A binder at this site on ribosomal protein S8 from Basidiomycota had to cover scattered hydrophobic side chains while accommodating several arginines, a glutamate and the polar backbone of nearby loops. All structures and outcomes below were computed, and none was tested experimentally.

Target sequence: MASVTNTSLPAILCTTLRNASRARLRCVQLMKSKQNLKIAQILLKHGFVSNVHYGTATSPVPADANGAPIAAQRIWVHLKYRNDRPVLGDLQLISKPSRRITVSTQELHRLLTGRRAQYVPPIGMGEIAIVRTGDGQLLEAREALTANAAGELVARIGPDI

Starting minibinder, 94 residues: SKKLREEYEALAVELIKLLNKAIKQGGEIDVRDIIDDDGLGEAWVVAYERYKKNGWKEVAKKYAGGDLKISKKEFEKIYNAVMKARERKEKENQ

Co-folded model of the target and the binder:
């Protein structure tokens, strides 16, 4: 991994999840934010993690998050492994604050059909990408294209090799 | 309320510590990460009010153990962006 220059909150999320997967942790906690929750929910929907729920910094129990101080609340993510290999294998940021990569719907279609766009390699089988649309919503790339939306390529997520 | 403000100040500690660590590693802050999340935006506002009340040295001590790499200028820039985003949302909700 050559890039440690991606330090936006999505970058911190990707680093946190990557490190936890490499350490074979059963679960990992994330700072509670709208963006972290949405990314975690996309990962859950697409089978990269086994569970996403609220908890606190000291407890993974969802009921303990109710009434907990805001700063103590966390998003807990349960990681998946098959044959001692992480299902959540590779997380890479595509855009960073100094160099945002924004794609049209045509370019997004190219990426999803085996072609590159704006020097971004195509999104492969078993891989997903996260897109931030013009209204700030985070969607998986195929879902964004189905909604006739496109925008900033935030990250790509794939299985371990 | 005072209790809620204290909770947002504690959230600001967590947020600023994470961003400060990232900046120490050569990164940069994406202001959208803060303004698009009402909770993180409020945490930033509470931290900025601490700065205006108690000065930069106290902010650096509280949020980064004295080694705060976020500049005063950037701190204020993000605060102003949060306040502009709030004004925009208030107009849309009228």
């Amino acid at each position: 991994m050559a890039s440690v220059t991606n330090t936006s909150l999505p970058a911190i999320l990707c680093t946190t999840l990557r490190n936890a997967s490499r350490a074979r942790l059963r679960c990992v906690q994330l700072m509670k934010s709208k963006q972290n929750l949405k990314i975690a929910q996309i990962l859950l929907k697409h089978g990269f993690v086994s569970n996403v729920h609220y908890g606190t910094a000291t407890s993974p129990v969802p009921a303990d998050a109710n009434g907990a101080p805001i700063a103590a609340q966390r998003i807990w993510v349960h990681l998946k492994y098959r044959n001692d290999r992480p299902v959540l294998g590779d997380l890479q940021l595509i855009s960073k604050p100094s160099r945002r990569i924004t794609v049209s719907t045509q370019e997004l279609h190219r990426l999803l059909t085996g072609r590159r766009a704006q020097y971004v390699p195509p999104i492969g089988m078993g891989e997903i990408a996260i897109v931030r649309t013009g209204d700030g919503q985070l969607l998986e790339a195929r879902e964004a294209l189905t909604a006739n939306a496109a925008g900033e390529l935030v990250a790509r997520i794939g299985p371990d090799i | 309320s005072k209790k809620l403000r204290e909770e947002y100040e504690a959230l600001a500690v967590e947020l600023i510590k994470l961003l400060n660590k990232a900046i120490k590693q050569g990164g940069e802050i994406d202001v959208r990460d803060i303004i698009d999340d009402d909770g993180l935006g409020e945490a930033w506002v509470v931290a900025y009010e601490r700065y205006k009340k108690n000065g930069w040295k106290e902010v650096a001590k509280k949020y980064a153990g004295g080694d705060l790499k976020i500049s005063k200028k950037e701190f204020e820039k993000i605060y102003n962006a949060v306040m502009k985003a709030r004004e925009r949302k208030e107009k849309e909700n009228q």

The binder laid helix 1 across target Ile12, Met31 and Ile70, while the following loop and helix 2 met the charged patch around target Arg100. Each mutant was made from the best binder so far, called the current lead.

## Mutant 1

Leu15→Phe + Ala22→Arg enlarged two helix 1 residues that had touched target Met31 and Thr7, respectively. Predicted binding deteriorated sharply versus the starting design. No reliable pose emerged, perhaps because one or both side chains crowded the interface.

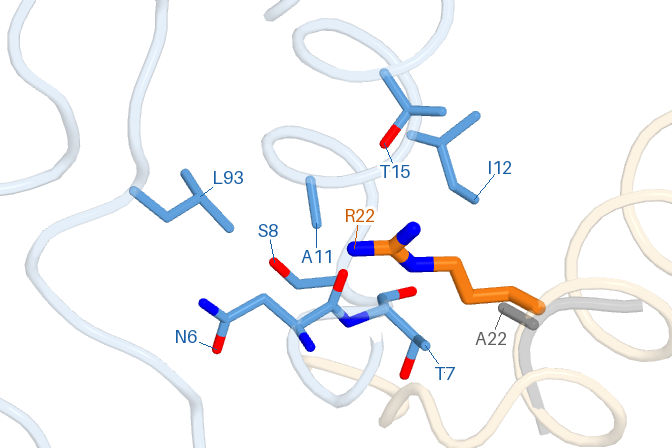
Ala22→Arg, overlaid on the earlier pose near target Thr7 and Ile12, with the old side chain gray, the new one orange and target residues blue. In every panel, a dashed line is a polar contact in that particular model; the description keeps to bonds found in a majority of the models.

## Mutant 2

Glu14→Asn + Ala22→Leu changed residues that had formed a salt bridge with target Arg74 and rested against target Thr7. The prediction came out far better, and this became the current lead. Asn14 hydrogen-bonded to the backbone of target Ala71, Leu22 covered target Asn6, Thr7, Ser8 and Ile12, and binder Leu18 reached target Leu9. Added hydrophobic burial plausibly outweighed contacts lost elsewhere, though neither substitution was tested alone.

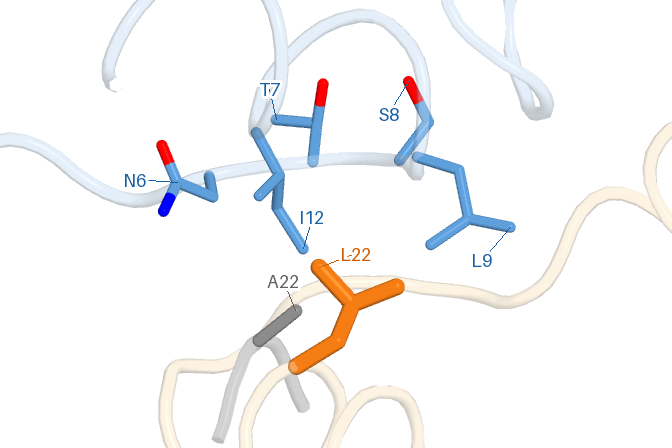
Ala22→Leu beside target Asn6 through Leu9 and Ile12.

## Mutant 3

In Leu4→Ile + Leu15→Tyr + Glu28→Lys, the leucines had only grazed the target, whereas Glu28, in the loop, had lain against target Pro97 and hydrogen-bonded to Thr7 and Ser98. The combination was predicted to strongly disfavor complex formation. The binder could not be placed confidently, possibly because a lysine side chain cannot accept hydrogen bonds from target Ser98.

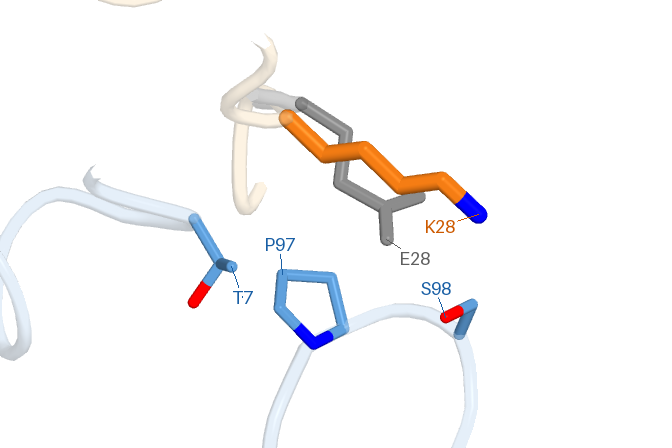
Glu28→Lys, overlaid on the earlier pose near target Thr7, Pro97 and Ser98.

## Mutant 4

Asn14→Leu + Leu22→Phe + Asp30→Arg replaced partners of target Ala71, Ile12 and Arg100, the last through a salt bridge. Modelled binding was far worse than that of the current lead. There was no dependable pose. Repulsion from target Arg100 was a likely cause, although the bulk of Phe22 could have contributed.

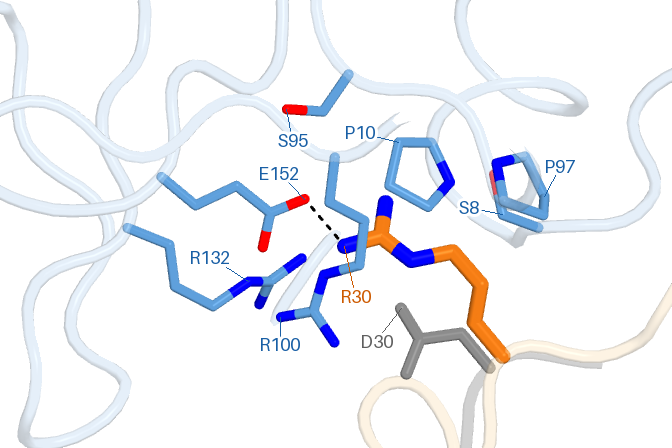
Asp30→Arg near target Pro97, Arg100, Arg132 and Glu152.

## Mutant 5

Leu11→Met + Glu28→Leu altered the helix 1 contact with target Ile70 and Ala71 and the loop contact with target Pro97 and Ser98. Expected binding fell steeply, and the binder's placement became uncertain. Leucine offers packing but no side-chain hydrogen bonds, which again suggested that position 28 needed an acceptor.

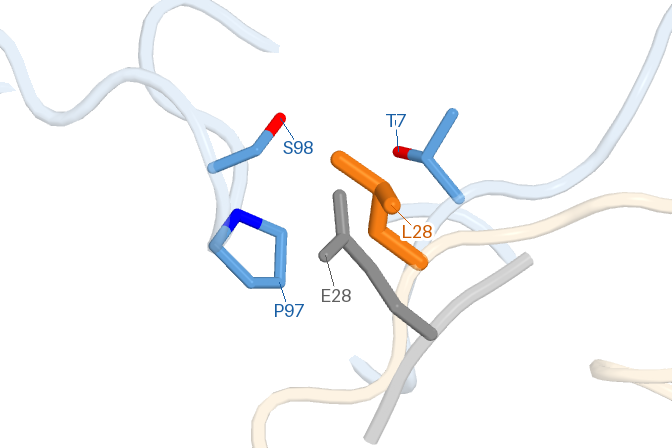
Glu28→Leu, overlaid on the earlier pose near target Thr7, Pro97 and Ser98.

## Mutant 6

Gln25→Ala + Val31→Pro + Gly39→Asp involved peripheral residues: Gln25 had brushed target Thr5 and Asn6, and the others had no lasting contact. The computed result was far better, making this the current lead. Ala25 settled against target Val4 and Asp39 grazed target Ile70, which binder Glu7 no longer packed against. Pro31 stayed off the target but may have stiffened the start of helix 2. The contributions could not be separated.

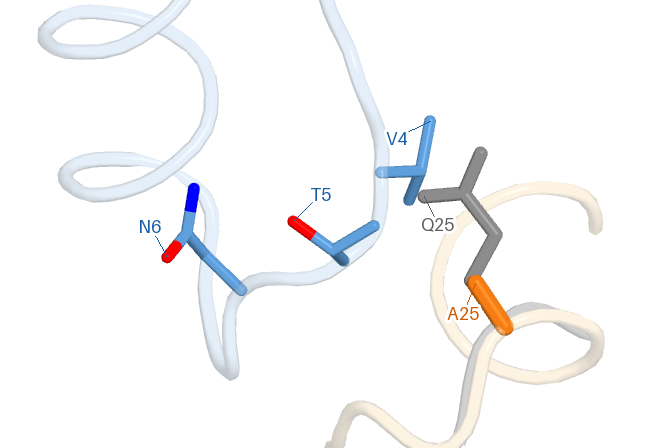
Gln25→Ala beside target Val4, Thr5 and Asn6.

## Mutant 7

Glu7→Arg + Asp33→Thr replaced a glutamate lying against target Pro69 and a helix 2 aspartate that had touched target Leu9 and hydrogen-bonded to Gln35. In the model, the pair strongly disfavored complex formation, leaving no clear binding mode. Threonine may have missed the hydrogen bond, or losing two acids may have suited this arginine-rich site poorly.

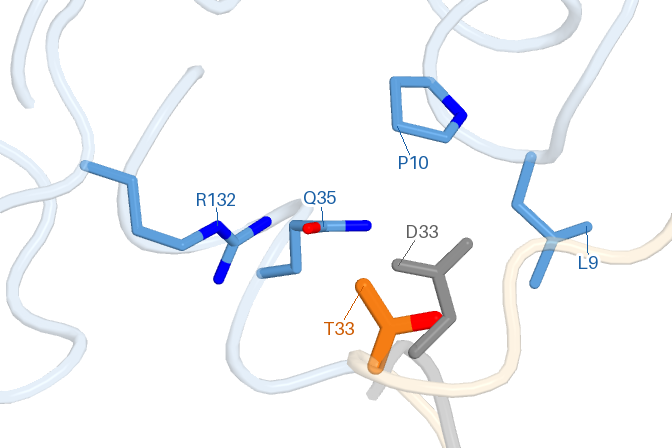
Asp33→Thr, overlaid on the earlier pose near target Leu9, Pro10, Gln35 and Arg132.

## Mutant 8

Leu4→Met + Lys21→Val changed two helix 1 residues, of which only Lys21 had even brushed the target, at Val4. Predicted binding was worse than that of the current lead. Neither new residue held a contact, so the interface offered little explanation. Valine's low helix propensity was one possibility.

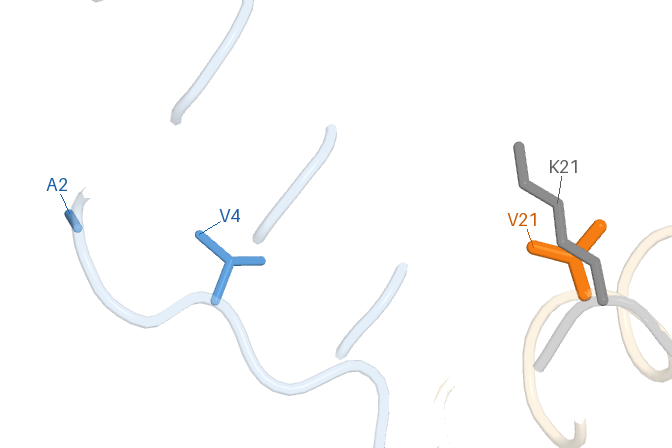
Lys21→Val near target Ala2 and Val4.

## Mutant 9

Leu4→Ile + Asp39→Glu + Leu40→Ser combined a noncontacting position with two in helix 3 that had lightly touched target Ile70, Met31 and Ser33. Computed binding deteriorated. Glu39 gained a salt bridge with target Lys32, while Ile4 and Ser40 made no stable contact. The ion pair may not have repaid the loss of leucine's hydrophobic bulk.

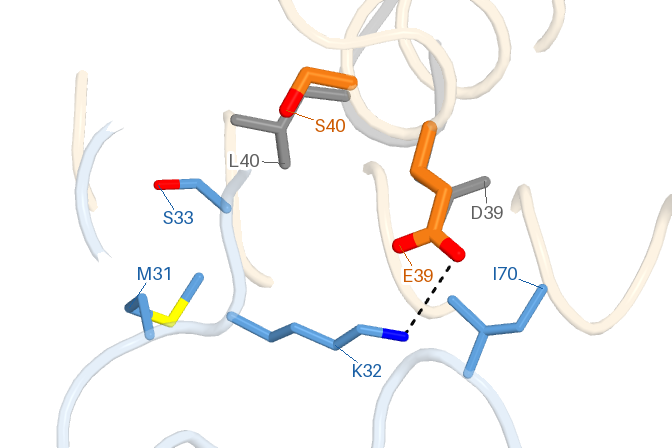
Asp39→Glu + Leu40→Ser near target Met31, Lys32, Ser33 and Ile70.

## Mutant 10

In Leu22→Arg + Arg32→Leu, Leu22 had nestled among target Val4, Ser8 and Ile12. Arg32, in helix 2, had formed a salt bridge with target Glu152 and lain against target Arg100 and Arg132 despite their like charge. The prediction was far worse, with no trustworthy pose. Putting a charge in a hydrophobic patch and removing a salt bridge could each have been costly.

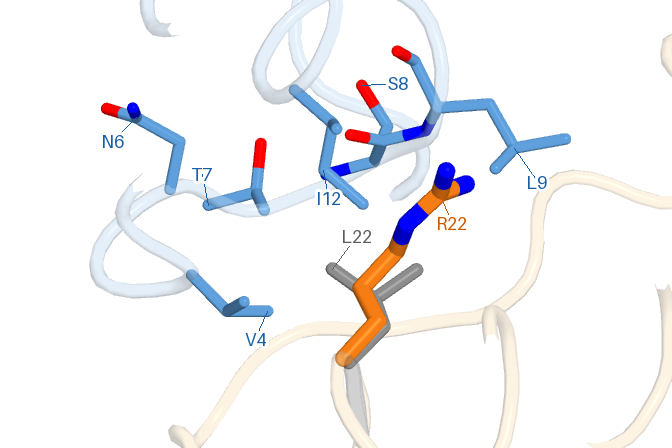
Leu22→Arg, overlaid on the earlier pose near target Val4, Ser8 and Ile12.

## Mutant 11

Asn14→Pro + Leu22→Ala + Ala25→Asn changed the helix 1 partners of target Ala71, Ile12 and Val4. Together they were expected to strongly disfavor binding. Pro14 and Asn25 lost contact, and Ala22 reached only target Thr7. Binder Leu18 left target Leu9, and binder Glu28 lost its backbone-to-backbone bond with target Thr7. Proline probably distorted the helix, compounding the thinner packing.

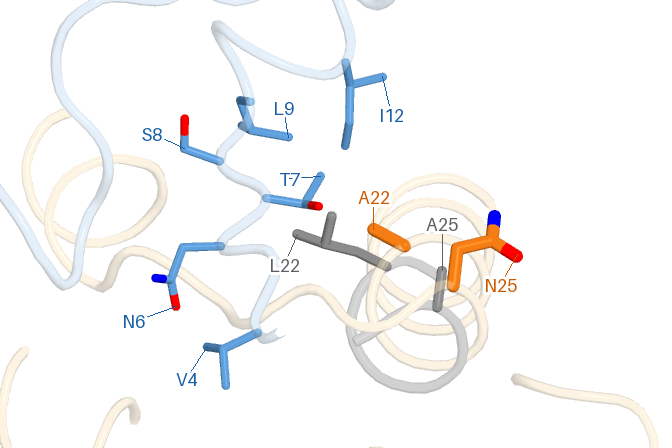
Leu22→Ala + Ala25→Asn near target Val4, Thr7 and Ile12.

## Mutant 12

Asn14→Glu + Leu22→Ala + Gly41→Ala returned the partners of target Ala71 and Ile12 to their starting identities and changed a noncontacting helix 3 glycine. Modelled binding was far worse than that of the current lead. Several original contacts returned, including the salt bridge to target Arg74, but Ala22 touched only target Thr7 and Ile12, and binder Leu18 again left target Leu9. With Ala41 off the interface, this supported the value of Asn14 and Leu22 as a pair.

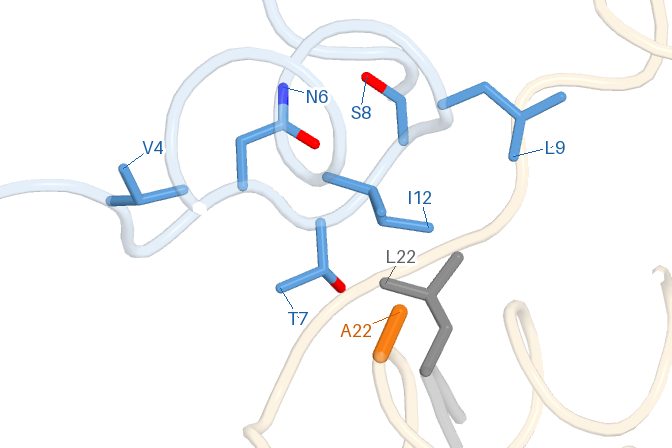
Leu22→Ala near target Val4, Thr7, Ser8 and Ile12.

## Mutant 13

Asn14→Val + Asp30→Glu replaced the hydrogen-bond donor to target Ala71 and lengthened the loop acid that had met target Pro97 and Arg100. Predicted binding deteriorated greatly. Val14 only skimmed target Met31 and Ala71. Glu30 kept the salt bridge but left target Pro97, and binder Arg32 stopped packing against target Arg100, suggesting that length mattered at position 30 as well as charge.

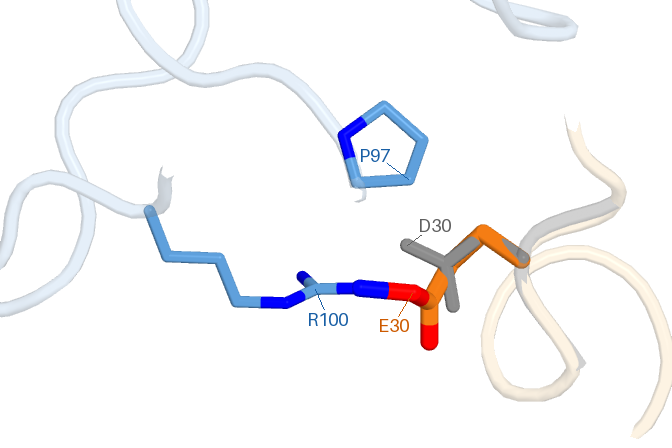
Asp30→Glu beside target Pro97 and Arg100.

## Mutant 14

Ala10→Tyr + Leu22→Met changed a glancing contact with target Ala71 and the residue among target Val4, Ser8 and Ile12. The computed result was about equivalent, and the current lead was kept. Tyr10 remained marginal, while Met22 covered target Thr7, Ser8 and Ile12. A flexible hydrophobic chain apparently could stand in for leucine.

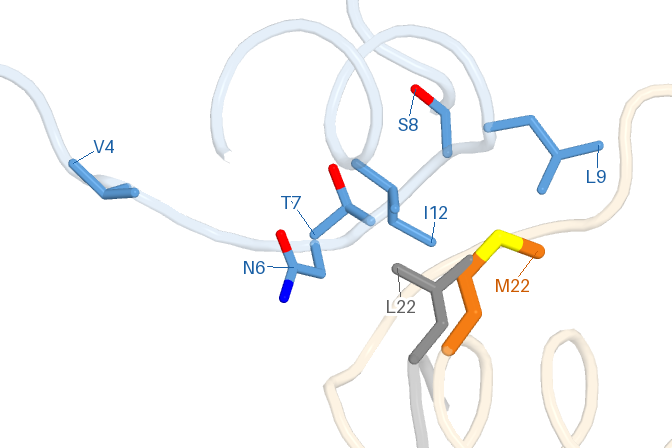
Leu22→Met near target Val4, Thr7, Ser8 and Ile12.

## Mutant 15

Gly27→Thr + Arg32→Tyr replaced a loop glycine that had grazed target Asn6 and Thr7, and the arginine paired with target Glu152. Complex formation was predicted to be heavily disfavored, and no convincing pose appeared. Tyrosine could not supply the salt bridge, and threonine may have strained the loop.

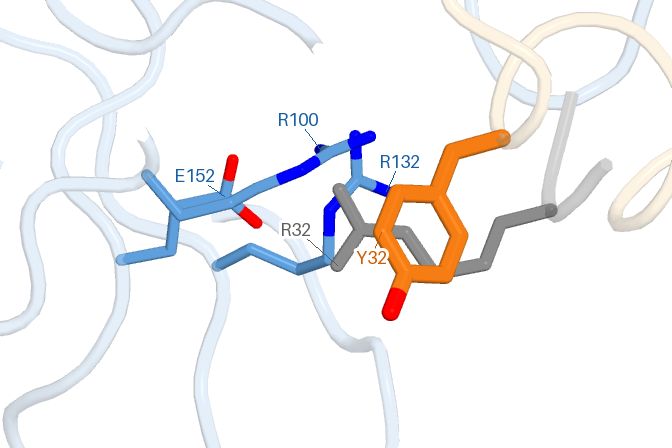
Arg32→Tyr near target Arg100, Arg132 and Glu152.

## Mutant 16

Glu28→His + Arg32→Ile + Asp33→Glu changed the polar partners of target Ser98, Glu152 and Gln35 at once. Expected binding was far worse than that of the current lead. The binder's position was unresolved, consistent with this polar stretch acting as an anchor, though no single substitution could be blamed.

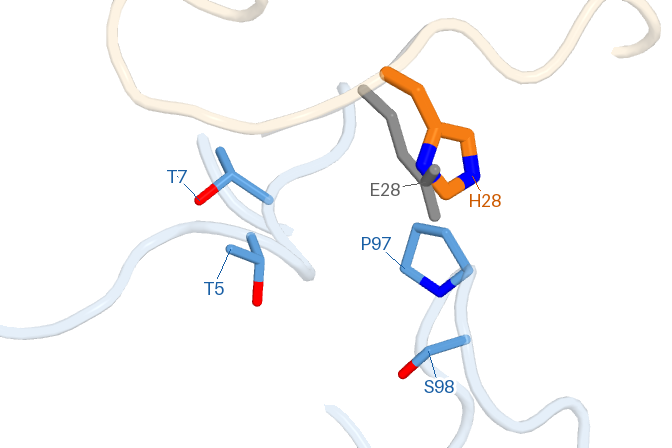
Glu28→His near target Thr5, Thr7, Pro97 and Ser98.

## Mutant 17

Lys21→Arg + Ala25→Leu altered two residues late in helix 1, the first brushing target Val4 and the second resting on it. Predicted binding held steady, so the current lead stayed. Arg21 grazed target Met1, Leu25 kept the contact with target Val4, and binder Leu22 gained target Leu9. This edge seemed to tolerate extra bulk without rewarding it.

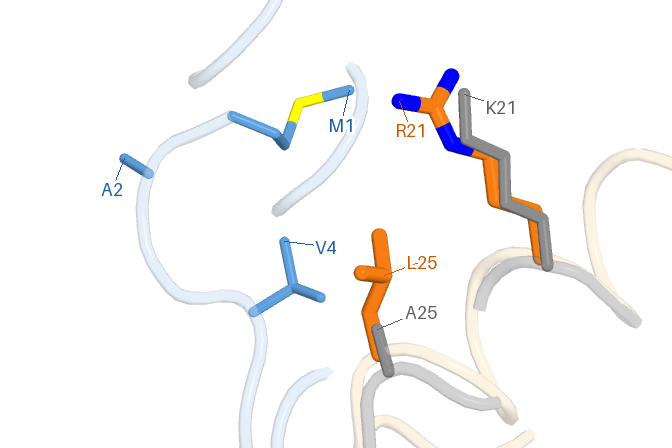
Lys21→Arg + Ala25→Leu near target Met1, Ala2 and Val4.

## Mutant 18

In Ala10→Met + Asp30→Glu + Asp37→Glu, Ala10 had skimmed target Ala71, Asp30 had met target Pro97 and Arg100, and Asp37 had hydrogen-bonded to the backbone of target Lys34. The prediction came out worse. Met10 stayed marginal, Glu37 added contacts with target Ser33 and Gln35, and binder Asp36 bonded to target Lys34. As in mutant 13, however, packing against target Pro97 and Arg100 was lost, pointing to Glu30 as the likely liability.

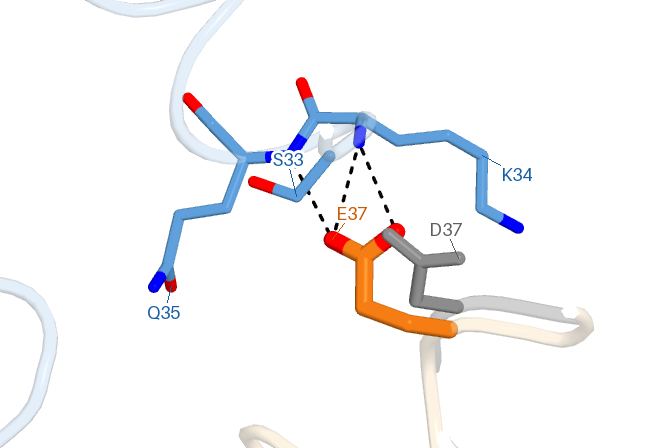
Asp37→Glu beside target Ser33, Lys34 and Gln35.

## What the predictions favored

The best design was mutant 6, which carried Glu14→Asn + Ala22→Leu + Gln25→Ala + Val31→Pro + Gly39→Asp. It had a confidently modelled interface and was predicted to bind far better than the start.

Final sequence: SKKLREEYEALAVNLIKLLNKLIKAGGEIDPRDIIDDDDLGEAWVVAYERYKKNGWKEVAKKYAGGDLKISKKEFEKIYNAVMKARERKEKENQ

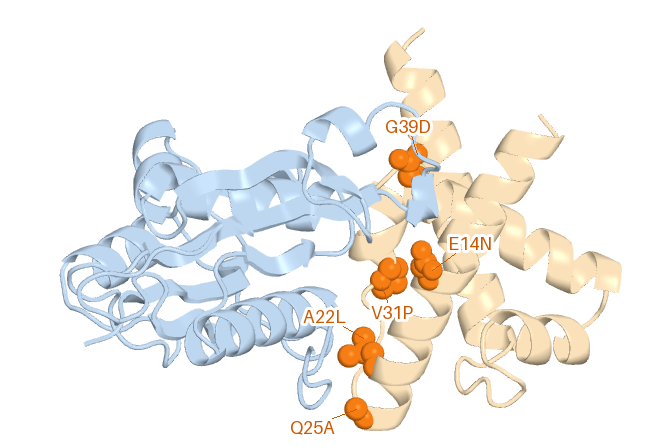
The final complex, with the target pale blue, the binder pale orange and side chains that differ from the start as orange spheres.

The predictions favored a hydrophobic face on binder helix 1: Tyr8 and Leu11 against target Ile70, Leu18 and Leu19 against target Leu9, and leucine or methionine at position 22 over target Ile12. Alanine or leucine at binder position 25 suited target Val4, and asparagine at 14 suited the backbone of target Ala71.

They also favored keeping the binder's polar residues: Glu28 at target Ser98, the short Asp30 at target Arg100, Arg32 at target Glu152, Asp33 at target Gln35 and Asp37 at target Lys34. Every mutant that changed one of these fared worse, though always alongside other substitutions. With the same caveat, the binder choices to avoid were alanine, arginine or phenylalanine at 22, aromatic rings at 15, and proline or valine in the middle or later turns of helix 1.